User: The target is the DIX domain of human DVL-1, the segment polarity protein dishevelled homolog, and the binder is an antibody Fv.

Target sequence: MAETKIIYHMDEEETPYLVKLPVAPERVTLADFKNVLSNRPVHAYKFFFKSMDQDFGVVKEEIFDDNAKLPCFNGRVVSWLVLAE

Starting antibody: VH: QVQLVESGGGVVRPGRSLRLSCAASGFTFSNFDMNWVRQAPGKGLEWVAYISKDGSEKYYRDSVKGRFTISRDDSKNTLYLQMNSLRTEDTAVYYCARLVRLRANLIPENPPQSVWGLGTTVTVSS VL: DIVMTQSPLSLSVTPGEPASISCRSSQSLLDSDGSTYLDWYLQKPGHSPQLLIYLVSRRASGVPDRFSGSGSGTEYTLKISRVEAEDVGVYYCMQQLQFPYTFGQGTKLEIK

This is the structural model for those sequences.
């Protein structure tokens, strides 16, 4: 069965969280990630993902399109949820 | 160490040609768009030309369009500016530059910096 | 062409005092991708230009935190909280929204 592991950091919290999604890494979307966070106020957060940029190297990439595929870095999705003001 | 070194400047009469070269080192040249920027004596900075990383897009300021040609040879890590039909108004120090242009939704782990050469001087006078 | 207009064109500052430089663009520098392509450069005497600020407010590598940028739309400001002797030179704003890329006229900063 295809599975994606997402490690995510909440704003100022020191310890990251891990979730597992029954979706292959090449197909996992922001909507899929938000769906496993259903008890959190996801609309209050900006979603950043660890990504590799050809020009700037390792970056945090903000994604807000629910249909966008999530960047995979070293076989895993790494995310930061930052409170929007 | 990241470096850009220009060469090919000189003193020429109006109507003549010069070819500037810019040797890049310390970074993967083929990953970056490149620019020429000039500065007339005692004057401000003036953008001249741009070439995309894959060489497919080239843009020029209007005053040099049709006279100047930007090009790159990624196998030699070298940027070029062919300057034809030179005018006295083209007199300047010419800088080779790797500028920073980054979409706001990307936050690099390491802050970027622009890269500039020391410039090469072109003097067009009779 | 997008015209970039700086004010003042010359500035004389006592060491340790703040400085502020304004830049006005002839049109908004906000792109459809949500980015505002406004940069600030410093050219120290006898040197090549050096990027200070990109995307209005982000400091480039090696730039001290006494430099800050702000603004939106057509009006932008570079601030130096405490001017030091090494800050002497000519400051330029620049837009990268569209070709041709254009610079302001420059603001020369001197120490009083």
């Amino acid at each position: 069965m295809a599975e994606t592991k997402i490690i995510y950091h909440m704003d100022e919290e020191e310890t990251p969280y891990l979730v597992k999604l029954p979706v292959a890494p090449e197909r996992v979307t922001l909507a899929d990630f938000k769906n496993v966070l259903s008890n959190r106020p996801v609309h209050a957060y900006k979603f950043f993902f660890k990504s590799m940029d050809q020009d700037f190297g390792v970056v945090k990439e903000e994604i807000f399109d629910d249909n966008a595929k999530l960047p995979c870095f070293n076989g895993r999705v790494v995310s930061w949820l930052v409170l929007a003001e | 160490q990241v470096q850009l070194v220009e060469s090919g400047g000189g003193v020429v009469r109006p109507g003549r040609s010069l070819r500037l070269s810019c040797a890049a080192s310390g970074f993967t040249f083929s990953n970056f768009d490149m620019n020429w920027v000039r500065q007339a004596p005692g004057k401000g900075l003036e953008w001249v030309a741009y070439i995309s990383k894959d060489g497919s897009e080239k843009y020029y300021r209007d005053s040099v369009k049709g006279r100047f040609t930007i090009s790159r040879d990624d196998s030699k890590n070298t940027l070029y500016l062919q300057m034809n039909s030179l005018r006295t108004e083209d007199t300047a120090v010419y800088y080779c530059a790797r500028l920073v242009r980054l979409r706001a939704n990307l936050i690099p782990e390491n802050p970027p910096q622009s890269v500039w050469g020391l410039g090469t001087t072109v003097t067009v006078s009779s | 062409d997008i015209v970039m207009t700086q004010s003042p064109l010359s500035l004389s500052v006592t060491p340790g005092e703040p400085a502020s430089i304004s830049c006005r663009s002839s049109q908004s520098l906000l792109d459809s991708d949500g980015s505002t392509y406004l940069d600030w450069y410093l050219q120290k005497p006898g040197h090549s230009p050096q990027l200070l600020i990109y995307l209005v407010s982000r400091r480039a590598s090696g730039v001290p935190d006494r430099f800050s940028g702000s603004g939106s739309g057509t009006e932008y400001t570079l601030k130096i909280s405490r001017v030091e002797a090494e800050d002497v030179g000519v400051y330029y704003c620049m837009q990268q929204l569209q070709f041709p890329y254009t610079f302001g006229q420059g603001t020369k900063l001197e120490i009083k």

Where do they meet?

Reply: The site is mostly beta strand, including target Val58 to Glu62, with Phe48, Lys50, Asp55, Phe56 and Trp80 nearby. All structures and binding outcomes here are computed, not measured. Numbering is sequential along each chain.

In the starting CDR-H3 loop, heavy-chain Asn105, Ile107 and Glu109 form backbone hydrogen bonds with target Glu62, Lys60 and Val58 respectively, much like an added strand. In CDR-H2, heavy-chain Lys53 forms a salt bridge with target Asp55.

User: Is the heavy-chain L102M/R103P variant predicted to bind more tightly than the starting antibody?

Reply: Yes, slightly, and it becomes the running best. Both positions lie in CDR-H3. Methionine rests against target Phe56 as leucine did, and proline adds a contact with that ring where arginine had no steady partner. Heavy-chain Glu109 and Pro112 lose their packing against target Val58 and Phe56, respectively. Nonpolar side chains plausibly suit the aromatic ring, but neither mutation can be credited alone.

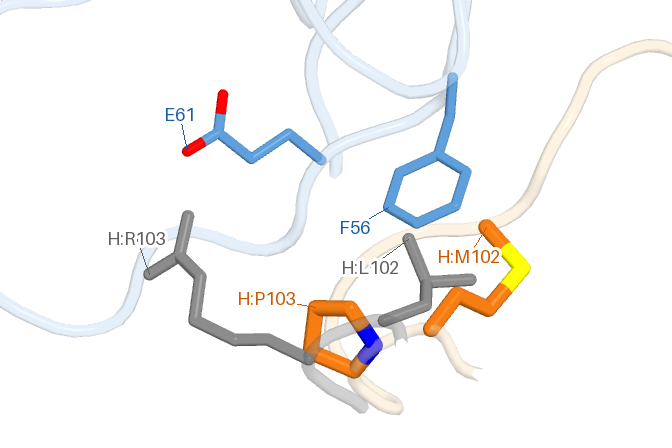
Heavy-chain L102M/R103P near target Phe56 and Glu61, with old side chains gray, new ones orange and target residues blue. Throughout, dashed lines are the polar contacts of just the one model drawn; the description keeps to bonds found in a majority of the models.

User: What is the predicted effect of heavy-chain D33N/E109W on binding?

Reply: Positive, and both mutations carry forward. Tryptophan keeps glutamate's backbone bond to target Val58 and adds packing against target Lys50, Val58, Lys60 and Trp80. A broad ring can cover both hydrophobic residues and the carbon stems of lysines. Heavy-chain position 33, in CDR-H1, has no stable contact before or after, so tryptophan is the likelier contributor, though this round does not isolate it.

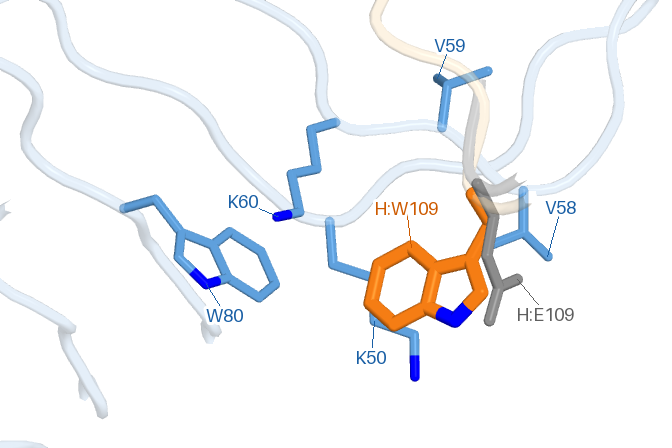
Heavy-chain E109W among target Lys50, Val58, Lys60 and Trp80.

User: Describe the change in predicted affinity from heavy-chain R101K/N105H.

Reply: Predicted affinity rises, making this the running best. In CDR-H3, Lys101 only grazes target Phe56, as arginine did, and His105 keeps asparagine's backbone bond to target Glu62. These unchanged contacts do not explain the gain.

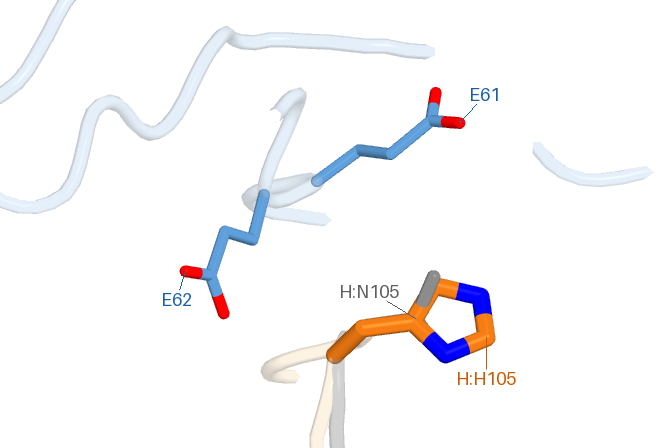
Heavy-chain N105H beside target Glu61 and Glu62.

User: Rate heavy-chain M102L/W109E: helps, hurts, or neutral?

Reply: It hurts predicted binding, so the running best stands. Leucine still meets target Phe56, but glutamate retains only the bond and packing with target Val58, giving up Lys50, Lys60 and Trp80. Heavy-chain Leu106 also loses a contact it has with target Phe56 in the running best. Despite the nearby lysines, a negative charge seems a poor substitute for nonpolar surface.

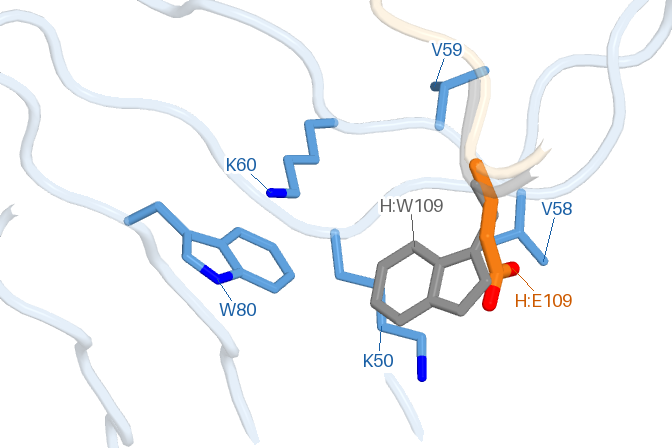
Heavy-chain W109E with target Lys50, Val58, Lys60 and Trp80.

User: Does heavy-chain M102K/P108F give tighter modelled binding than the running best?

Reply: No, far weaker, and it is dropped. Lysine loses methionine's contact with target Phe56. Phenylalanine presses against target Phe56 and Val59, where proline only brushed Val58 and Val59. Heavy-chain Val100, Ile107 and Pro112 gain contacts too, but heavy-chain Trp109 loses its backbone bond. The added packing apparently cannot offset a charge beside the ring, disturbed strand pairing, or both.

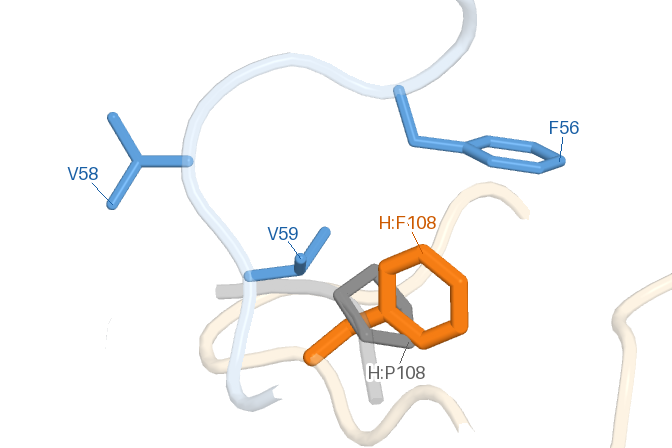
Heavy-chain P108F near target Phe56, Val58 and Val59.

User: What is the effect of heavy-chain K53N/M102L on computed binding?

Reply: Strongly negative, so neither mutation stays. The shorter, neutral asparagine loses the salt bridge to target Asp55, while leucine preserves methionine's contact with target Phe56. The missing charge pair is the most visible explanation, although leucine may share the cost.

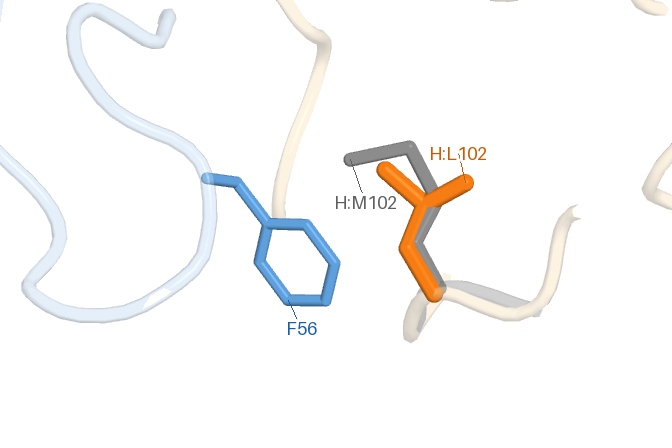
Heavy-chain M102L beside target Phe56.

User: How does predicted affinity change with heavy-chain I107M/P108V?

Reply: It falls sharply, and the running best is unchanged. Methionine keeps isoleucine's packing against target Phe48 and its backbone bond to Lys60. Valine, like proline, makes only glancing contact, now just with target Val59. Next door, heavy-chain Trp109 loses its backbone bond to target Val58. Branched isoleucine and rigid proline may help hold this stretch in a shape suited to pairing.

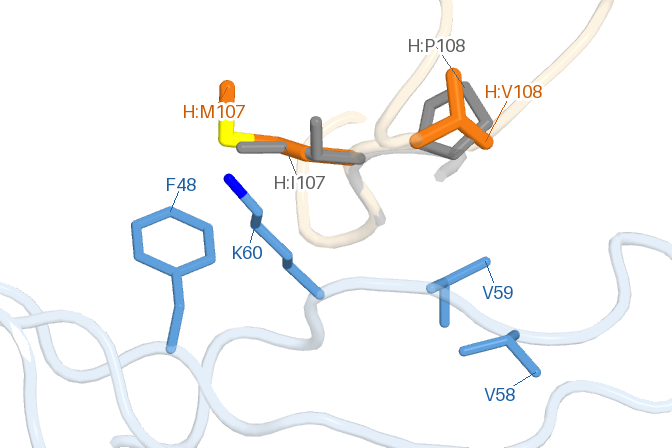
Heavy-chain I107M/P108V with target Phe48, Val58, Val59 and Lys60.

User: Does heavy-chain P103S/W109L help, hurt, or make no difference?

Reply: It hurts predicted binding badly and is discarded. Serine loses proline's contact with target Phe56, and heavy-chain Leu106 leaves that ring too. Leucine at 109 keeps the backbone bond but none of tryptophan's packing. Heavy-chain Asn31 and Phe32 pick up target Gln54 and Asp55, respectively, which seems insufficient to make up for thinner coverage of both nonpolar patches.

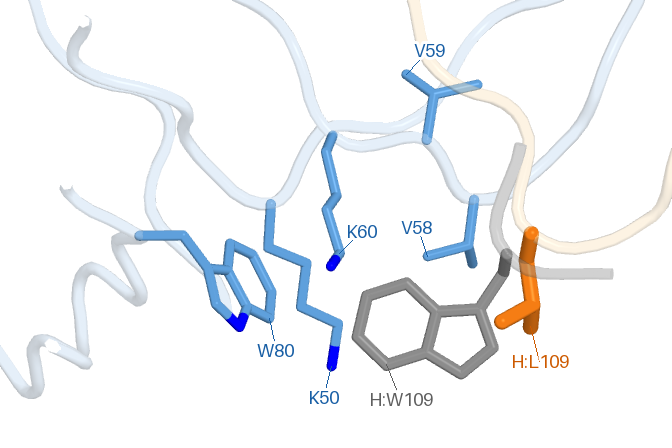
Heavy-chain W109L among target Lys50, Val58, Lys60 and Trp80.

User: Is the heavy-chain M102I/W109L variant expected to bind more tightly than the running best?

Reply: No, about as tightly, so the running best stays. Isoleucine takes over methionine's contact with target Phe56. This time leucine keeps the backbone bond and lies against target Lys50, Val58 and Lys60, missing only Trp80. A smaller hydrophobic residue can apparently serve at 109 in some settings, which casts suspicion on the serine in the previous round.

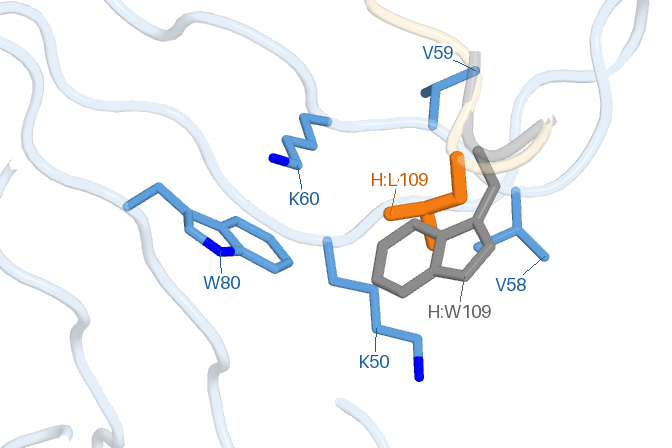
Heavy-chain W109L near target Lys50, Val58, Lys60 and Trp80.

User: Briefly, what is the predicted effect of heavy-chain P103S/L106I on binding?

Reply: Strongly negative, and the pair is set aside. Serine again loses proline's contact with target Phe56. Isoleucine at 106 keeps leucine's contact with target Glu61 but trades Phe56 for Val59. Heavy-chain His105 gains a hydrogen bond to target Glu62 and packing against Glu62 and Phe64. Uncovering target Phe56 probably outweighs those additions.

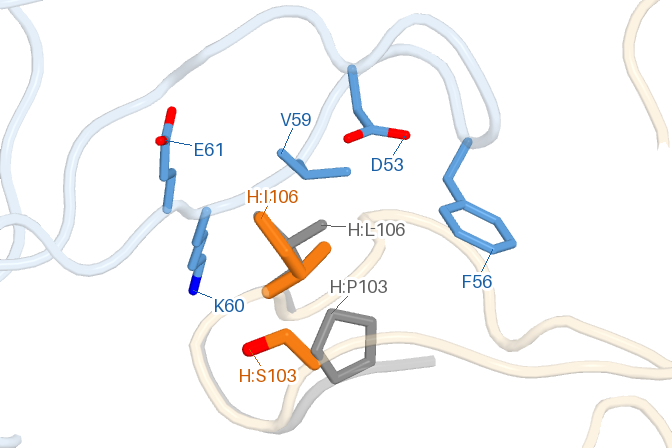
Heavy-chain P103S/L106I with target Phe56, Val59 and Glu61.

User: What happens to predicted affinity with heavy-chain M102L/H105N?

Reply: It falls, so the running best holds. Both mutations restore starting residues. Leucine still sits against target Phe56, and asparagine still pairs with the backbone of target Glu62. The contacts offer no reason for the decline.

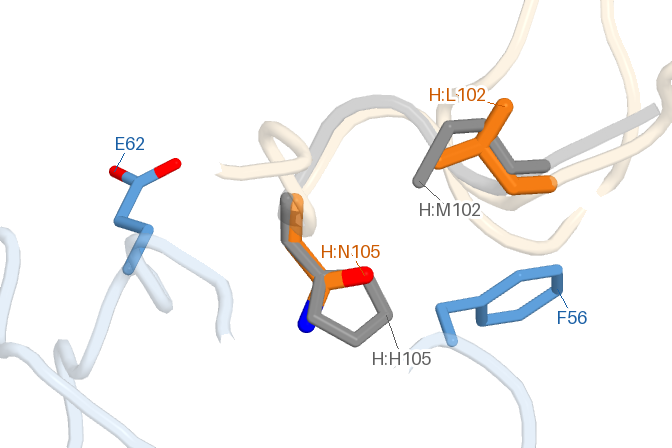
Heavy-chain M102L/H105N beside target Phe56 and Glu62.

User: Rate heavy-chain M102Y/I107Y: helps, hurts, or neutral?

Reply: It hurts modelled binding greatly and is not kept. Tyrosine at 102 maintains contact with target Phe56. At 107, tyrosine keeps the backbone bond but leans on target Lys60 instead of Phe48. Heavy-chain His105 gains packing against target Glu62, while heavy-chain Trp109 loses its backbone bond. A bulky ring may fit poorly in isoleucine's place and disturb the adjoining pairing.

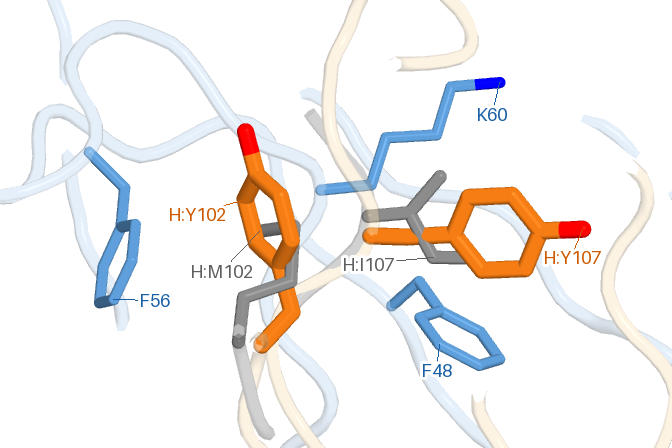
Heavy-chain M102Y/I107Y near target Phe48, Phe56 and Lys60.

User: Does heavy-chain W109L with light-chain V56A bind more tightly than the running best in the predictions?

Reply: No, less tightly, and neither mutation carries forward. Leucine touches target Val58 and Lys60 but loses Lys50, Trp80 and the backbone bond. Light-chain position 56, in CDR-L2, has no steady target contact with either side chain. Leucine seems a less dependable anchor than tryptophan, though an indirect light-chain effect remains possible.

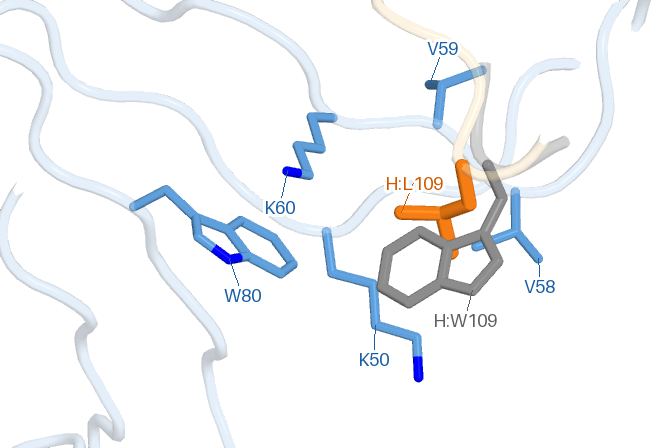
Heavy-chain W109L with target Lys50, Val58, Lys60 and Trp80.

User: What is the expected effect of heavy-chain H105N/W109E on binding?

Reply: Strongly negative, leaving the running best in place. Asparagine preserves the backbone bond to target Glu62. Glutamate keeps only the packing against target Val58, losing tryptophan's other contacts and its backbone bond. Heavy-chain Leu106 gains target Val59, but the losses at 109 probably matter more.

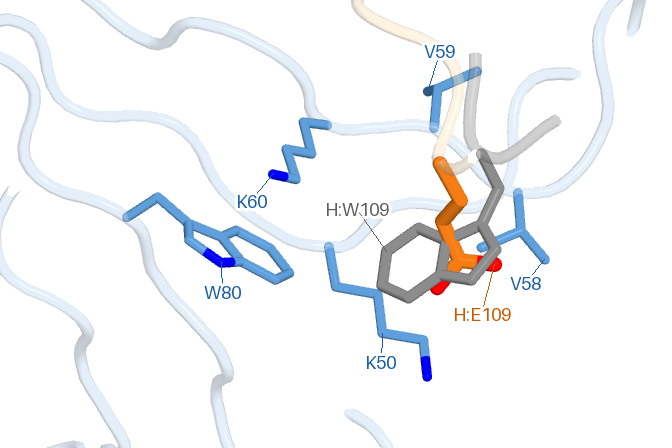
Heavy-chain W109E near target Lys50, Val58, Lys60 and Trp80.

User: Describe the change in predicted affinity from heavy-chain M102L/P103Y.

Reply: It falls steeply, and the variant is dropped. Leucine stays against target Phe56, but tyrosine loses proline's contact there and finds no lasting replacement. Heavy-chain Leu106 also leaves that ring, and heavy-chain Lys53 loses its salt bridge, while heavy-chain His105 gains target Phe64. As with serine, removing proline may alter the loop shape that positions other residues.

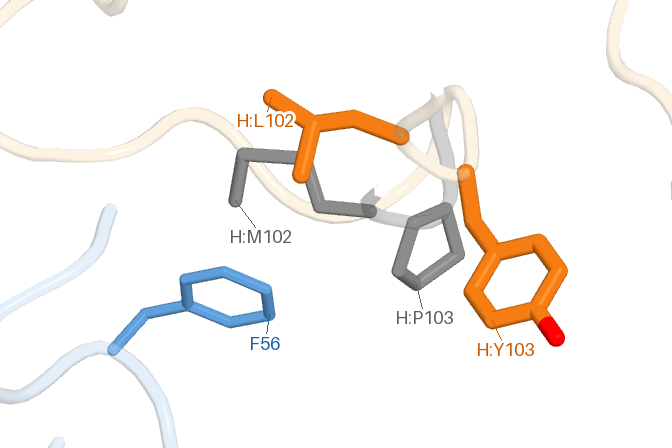
Heavy-chain M102L/P103Y beside target Phe56.

User: Is heavy-chain M102G/W109E helpful, harmful, or neutral?

Reply: Very harmful to predicted binding, so it is not adopted. Glycine, lacking methionine's side chain, scarcely reaches target Phe56. Glutamate holds the backbone bond and packing with target Val58 but loses Lys50, Lys60 and Trp80. This suggests that backbone pairing needs nonpolar side chains to support it.

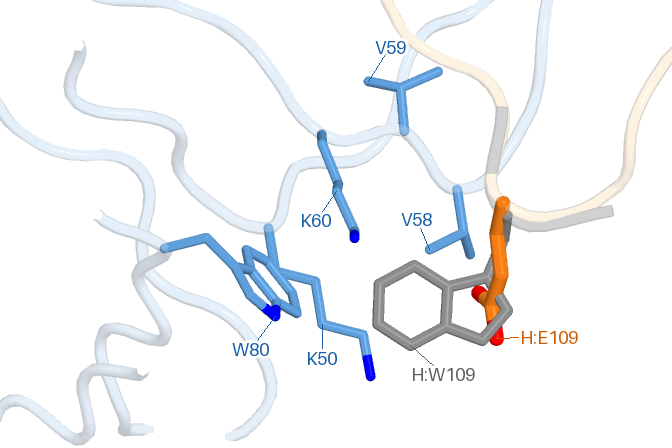
Heavy-chain W109E among target Lys50, Val58, Lys60 and Trp80.

User: Which design comes out best overall?

Reply: The one carrying heavy-chain D33N/R101K/L102M/R103P/N105H/E109W, with the light chain unchanged. Its predicted binding is far better than the starting antibody's, and its interface is modelled with confidence.

Final antibody: VH: QVQLVESGGGVVRPGRSLRLSCAASGFTFSNFNMNWVRQAPGKGLEWVAYISKDGSEKYYRDSVKGRFTISRDDSKNTLYLQMNSLRTEDTAVYYCARLVKMPAHLIPWNPPQSVWGLGTTVTVSS VL: DIVMTQSPLSLSVTPGEPASISCRSSQSLLDSDGSTYLDWYLQKPGHSPQLLIYLVSRRASGVPDRFSGSGSGTEYTLKISRVEAEDVGVYYCMQQLQFPYTFGQGTKLEIK

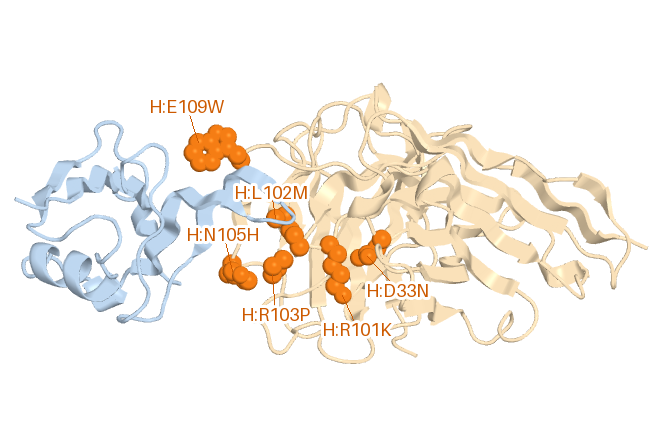
The whole final complex, with the target pale blue, the antibody pale orange and side chains that differ from the start as orange spheres.

User: What does this target want from a binder?

Reply: The predictions favor a CDR-H3 that pairs along the target strand, with heavy-chain positions 105, 107 and 109 bonding to the backbone of target Glu62, Lys60 and Val58. They favor nonpolar packing around that pairing: heavy-chain Met102, Pro103 and Leu106 around target Phe56, heavy-chain Ile107 against target Phe48, and heavy-chain Trp109 across target Lys50, Val58, Lys60 and Trp80. Isoleucine at 102 combined with leucine at 109 does about as well. The best design also has positively charged heavy-chain Lys53 opposite target Asp55, and histidine at 105, whose possible advantage the contacts leave unexplained.

The predictions disfavor heavy-chain variants that replace Pro103 or Pro108, remove the salt bridge, or put lysine or glycine at 102, tyrosine at 107 or glutamate at 109. Because mutations come in pairs throughout, these individual preferences are inferences. Extra contacts elsewhere do not rescue variants that uncover target Phe56 or break the backbone pairing.